User: Which surface of the target does the binder have to cover? The target is ALG13, a UDP-N-acetylglucosamine transferase subunit from Trichosporonaceae, and the binder is a 66-residue minibinder.

Target: MSTQTQTKGKTLLVTVGSTQFAELSDAVLAESTIAALRAAGVSTLIVQLGFAPIPAHVAAVVGREGGKGEVGGLRVEVMRYTGSPGEMDALMRSADGVVSHAGSGSILAALRMPRPLLVVPNDALMDDHQQELAEALKEGGYLSVSDVDQLAAGVQEMFGTQHKPFPPAKPERFAAILDETAGFV

Starting binder: MLSKAEEIFIRRFFRNIRQLRKEGIGISPDVALMLLDHLMDSVDPDDDEQVDRLLRSTVDRLRAAR

A model of the two together, with the target as the first chain:
Amino acid sequence: MSTQTQTKGKTLLVTVGSTQFAELSDAVLAESTIAALRAAGVSTLIVQLGFAPIPAHVAAVVGREGGKGEVGGLRVEVMRYTGSPGEMDALMRSADGVVSHAGSGSILAALRMPRPLLVVPNDALMDDHQQELAEALKEGGYLSVSDVDQLAAGVQEMFGTQHKPFPPAKPERFAAILDETAGFV
Amino acid sequence: MLSKAEEIFIRRFFRNIRQLRKEGIGISPDVALMLLDHLMDSVDPDDDEQVDRLLRSTVDRLRAAR
């Protein structure tokens, strides 16, 4: 559409927390993925990638240590780390959706905020329980899961799905949760 | 994001969940995360004695509820 009508674009945050997950950052910053994300309505892409190398076509625009620029029609911001836990929370709050490496803390933060969440497992860094957690939460309707090969489709699913709200932590619910566990096991 | 102490607390919590599963006490992962969320609201993760008591108490209550 070449008219004056414009739609509000979405901000997507991709984070690896304190880990390295070069496969995720390479996949999300690939030219084909950026094009697919733009087609899915993303206008701003924020990538926190730790020590992973910044791909050459991105580094030419944002610098080798990160920064901001336009890549494939998206506003792209790349950073290695945030300065504090509060900065990551602010990034998540600013984003319309989050892609995460599936650390249990990142999952909990996104669900509590809440923000739509796509989890991409990193088998090398996750213990067996964290992967089981992500799949159970997907089956429960709380979040989306994909591998790196299907990132753009996963992001589209995440934005197109009305995820079930995660119950708030209230002191009176703790005992009820324990009782429900006993009754259903 | 989480502090290092909070990350250690979370790892210890899920280690206990795996141990309970080995004992035949199956706790669904979504319920486990809800329990963790409640514990994180009340714990000082830098207080080793409080952490030990909280985790032990939670595990004991889960064993008693089976």

Advisor: A patch of helices and loops in the target's C-terminal portion, although the starting binder has no reliable placement. All structures and outcomes here are computed, not measured. Each variant edits the baseline, the best binder so far.

User: Would one expect p.Pro29Leu + p.Asp37Phe + p.His38Gln to bind less well than the baseline?

Advisor: Yes, weaker binding is expected. Helix 2 becomes greasier and loses an acid, but remains unplaced, so contacts offer no explanation.

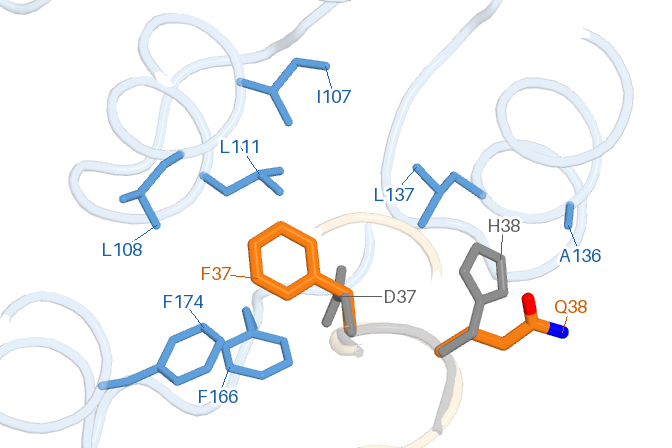
Edits p.Asp37Phe + p.His38Gln near target Leu108, Phe166 and Phe174, with the old binder overlaid on the new pose, old side chains gray, new ones orange and target residues blue. Each close-up shows one of several predicted models, with close polar atoms joined by dashes; only those that persist from model to model count as bonds in the text.

User: True or false: p.Met34Val + p.Asp37Gln + p.His38Glu weakens binding.

Advisor: True, as predicted. The acid moves one position along helix 2, and no dependable interface emerges.

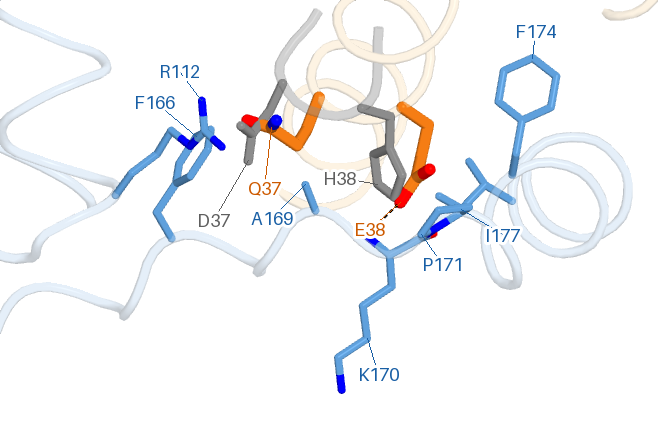
Edits p.Asp37Gln + p.His38Glu near target Arg112, Lys170 and Phe174.

User: Tell me whether p.Glu7Gln + p.Phe14Gly binds better or worse.

Advisor: Worse, by prediction, with placement still uncertain. Both edits lie in helix 1, which glycine may destabilize.

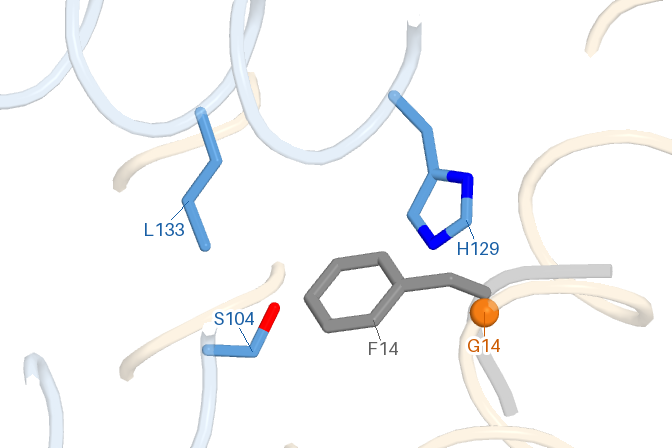
Edit p.Phe14Gly near target Ser104, His129 and Leu133.

User: What consequence does p.Asp41Ser have?

Advisor: Predicted binding weakens. Helix 2 loses a negative charge, but without a trustworthy pose the reason is unclear.

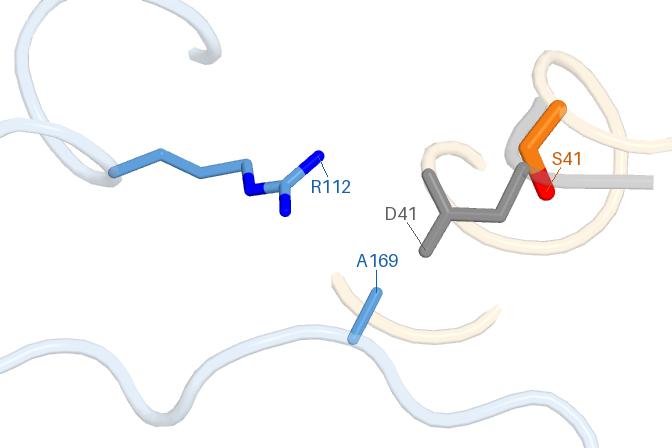
Edit p.Asp41Ser near target Arg112 and Ala169.

User: Is binding worse or better with p.Glu7Ser + p.Leu33Ala + p.Ala65Met?

Advisor: It is computed to be worse. These edits, one per helix, leave the binder unplaced and the starting sequence still the baseline.

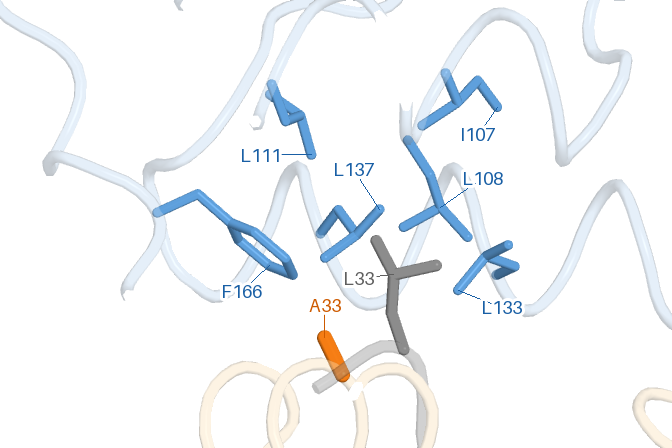
Edit p.Leu33Ala near target Ile107, Leu108 and Leu133.

User: What does p.Leu33Phe + p.Asp37Asn do?

Advisor: It strengthens predicted binding and becomes the baseline. Helix 2 now has a defined seat. The binder's Phe33 nestles among target Ser104, Ile107, Leu108, Leu133, Leu137 and Phe166, a largely hydrophobic pocket suited to an aromatic ring. Its Asn37 hydrogen-bonds to target Arg112 and the backbone of Pro167. An amide can donate to a backbone carbonyl where aspartate cannot, though the edits' contributions are not separated here.

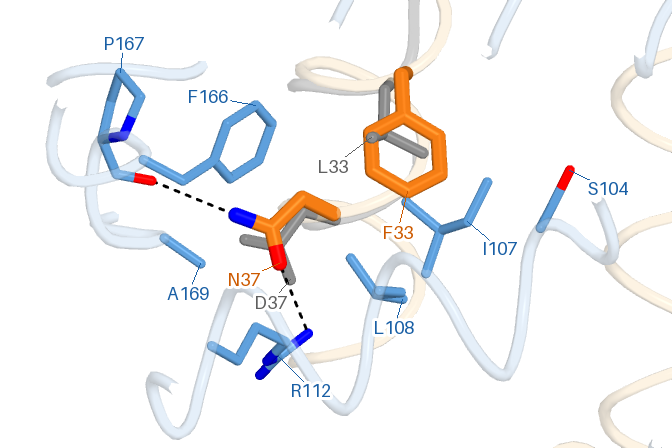
Edits p.Leu33Phe + p.Asp37Asn near target Ile107, Leu108, Arg112 and Pro167.

User: Would one expect p.Leu2Phe to bind less well?

Advisor: No, much better binding is expected, and the edit is kept. In the binder's N-terminal loop, leucine reaches only target Gly105, while phenylalanine also covers Leu108 and Ala109. The broad ring probably buries more of these small and nonpolar residues. The binder's Met1 also gains target Met92 and Ser106, although contacts with target Ala169 and Thr181 fade elsewhere.

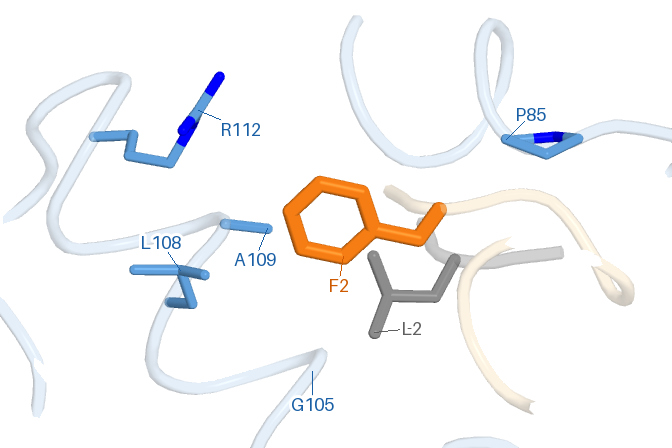
Edit p.Leu2Phe near target Gly105, Leu108 and Ala109.

User: True or false: p.Phe2Met + p.Leu62Lys + p.Ala65Gly weakens binding.

Advisor: True in the prediction, so the baseline stands. The binder's Met2 misses target Ala109, and in helix 3 its Gly65 gives up target Ala182. Its Lys62 forms hydrogen bonds with target Leu178 and Thr181, where leucine only grazes Thr181, but these apparently do not offset the lost packing.

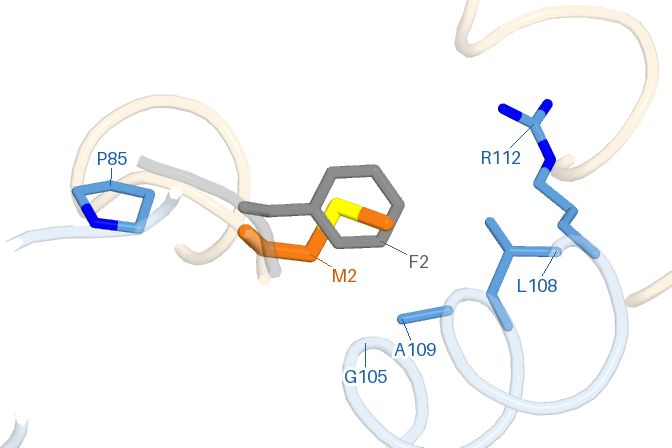
Edit p.Phe2Met near target Gly105, Leu108 and Ala109.

User: Tell me whether p.Glu7Ala + p.Arg61Gly binds better or worse.

Advisor: Far worse, as modelled. Binder position 7 loses a faint touch on target Gly105, and position 61 stops resting against target Leu178. Glycine removes arginine's long aliphatic stem and may loosen helix 3, but neither edit is tested alone.

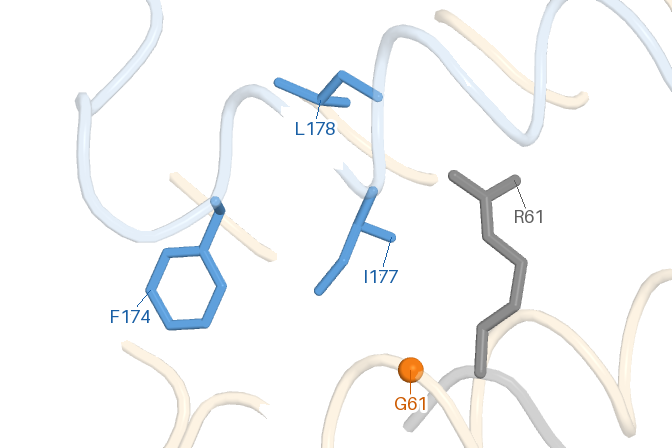
Edit p.Arg61Gly near target Phe174, Ile177 and Leu178.

User: What consequence does p.Phe14Ile + p.Arg66Ile have?

Advisor: Predicted binding becomes much weaker. The binder's Ile14 only brushes target Ser104, which phenylalanine lies against, and its Met1 loses target Met92. Terminal position 66 has no lasting contact either way. These small changes hardly explain the drop.

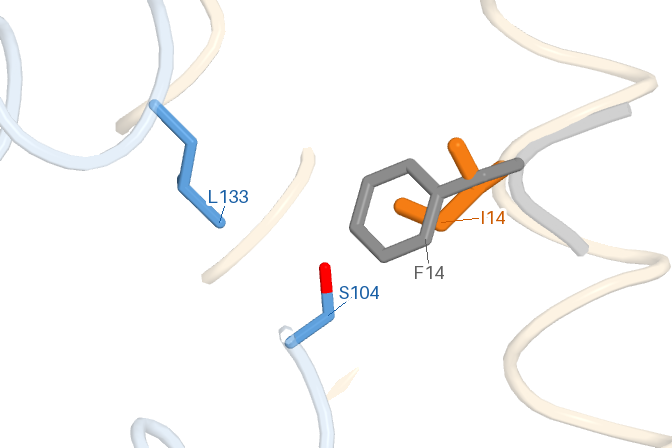
Edit p.Phe14Ile near target Ser104 and Leu133.

User: Is binding worse or better with p.Phe33Ile?

Advisor: Far worse by prediction, and the pose becomes unreliable. Isoleucine is hydrophobic too, but shorter and branched near the backbone, so it probably cannot fill the pocket between target Ile107, Leu133 and Phe166.

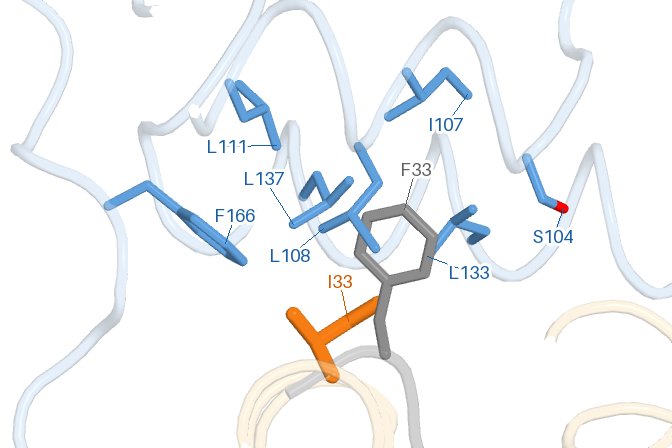
Edit p.Phe33Ile near target Ile107, Leu133, Leu137 and Phe166.

User: What does p.Met1Tyr + p.Met34Tyr + p.Met40Tyr do?

Advisor: It greatly weakens predicted binding. The binder's Met1 lies against target Pro85, Met88, Met92 and Ser106, with a backbone hydrogen bond to Asp89; tyrosine merely skims Pro85 and Met88. In helix 2, Tyr34 trades target Phe166 for Ile177, and Tyr40 leans more firmly on target Leu108. A flexible chain may fit the N-terminal site better than a rigid ring.

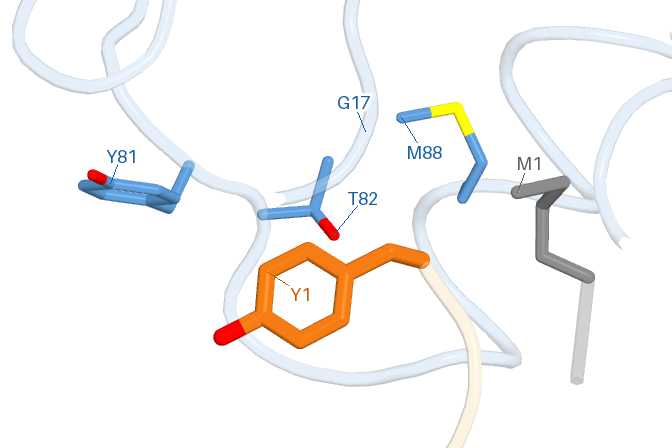
Edit p.Met1Tyr near target Tyr81, Thr82 and Met88, with the old binder overlaid on the new pose.

User: Would one expect p.Phe2Tyr + p.Asn37Glu + p.His38Val to bind less well?

Advisor: Yes, much weaker binding is expected. The binder's Tyr2 loses target Leu108 and Ala109, perhaps because its hydroxyl resists burial. Its Glu37 forms a salt bridge with target Arg112, but asparagine's hydrogen bonds disappear, as does the bridge from binder Asp41 to that arginine. Its Val38 adds target Pro171 and Leu178, apparently without compensating.

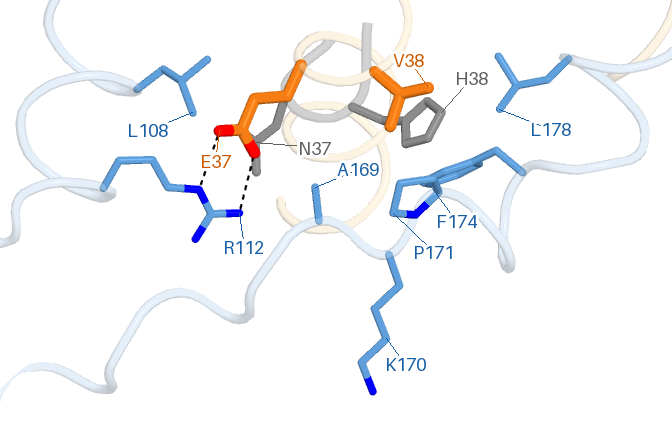
Edits p.Asn37Glu + p.His38Val near target Arg112, Pro171 and Phe174.

User: True or false: p.Asp30Trp + p.His38Met + p.Arg66Gln weakens binding.

Advisor: True, according to the prediction. In helix 2, Trp30 settles against target Leu137 and Tyr142, where aspartate only skirts Ala136 and Leu137, and Met38 adds target Lys170. The binder's Gln66 grazes target Phe184. These added contacts leave the decline unexplained.

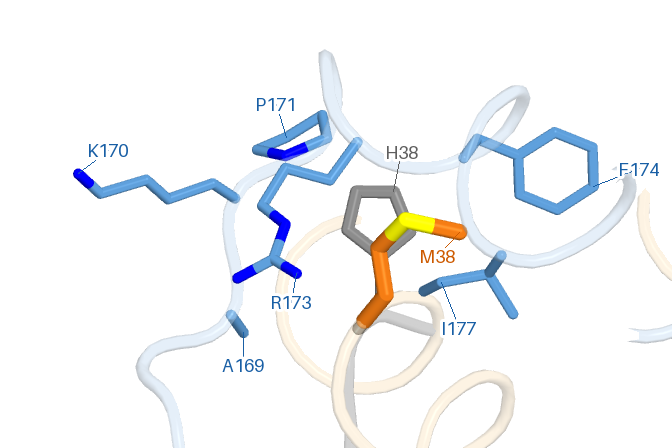
Edit p.His38Met near target Lys170 and Phe174.

User: Tell me whether p.Phe14Leu + p.Leu35Ala + p.His38Tyr binds better or worse.

Advisor: Better, as predicted, and all three are kept. The binder's His38 meets only target Phe174, whereas Tyr38 also spans Ala169, Lys170, Arg173 and Ile177. Its Ala35 releases target Ile177 and Leu178, possibly making room for that ring. Its Leu14 lightly touches target Ser104 and Leu133, and its Asn37 loses the backbone hydrogen bond to target Arg112. Tyrosine plausibly suits this partly polar surface, but no edit can take sole credit.

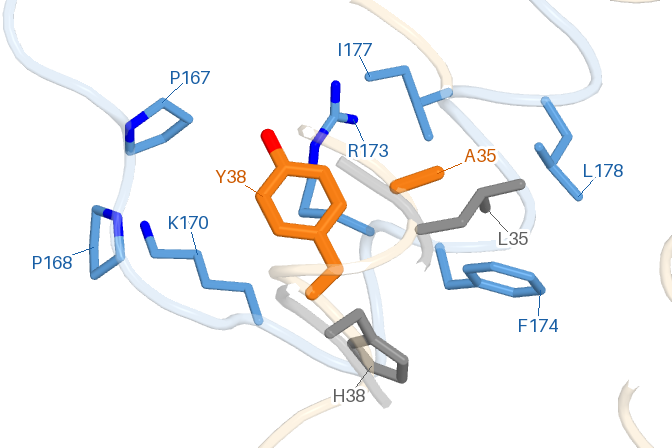
Edits p.Leu35Ala + p.His38Tyr near target Lys170, Arg173, Phe174 and Ile177.

User: Which design is best overall?

Advisor: The one carrying p.Leu2Phe + p.Phe14Leu + p.Leu33Phe + p.Leu35Ala + p.Asp37Asn + p.His38Tyr. It has a confident modelled interface and far better predicted binding than the start.

Final binder: MFSKAEEIFIRRFLRNIRQLRKEGIGISPDVAFMALNYLMDSVDPDDDEQVDRLLRSTVDRLRAAR

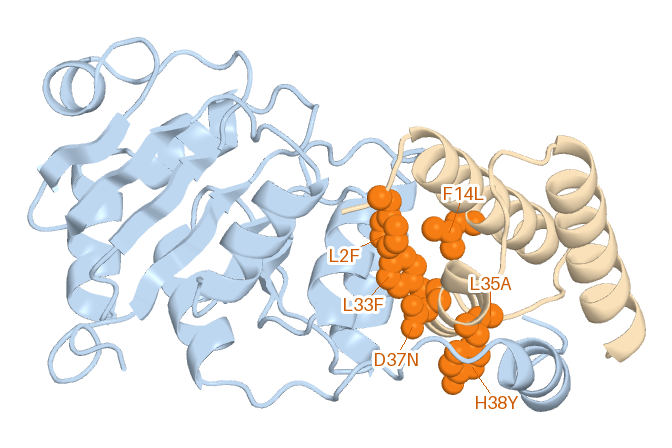
The final complex, with the target pale blue, the binder pale orange and side chains that differ from the start as orange spheres.

User: What does this target want from a binder?

Advisor: The predictions most clearly favor phenylalanine at binder position 33, in the pocket around target Ile107, Leu133 and Phe166, and at position 2, over target Gly105, Leu108 and Ala109. On evidence from combined edits, they also favor flexible Met1 beside target Met88, Asn37 hydrogen-bonding to target Arg112 and Pro167, and Tyr38 with a small residue at 35 near target Phe174. Binder Asp41 and Arg61 supply salt bridges to target Arg112 and Asp179.

They disfavor isoleucine at binder position 33 and, less certainly, tyrosine at 1 or 2, glutamate at 37 and glycine in the helices. Extra contacts alone do not guarantee better predicted binding.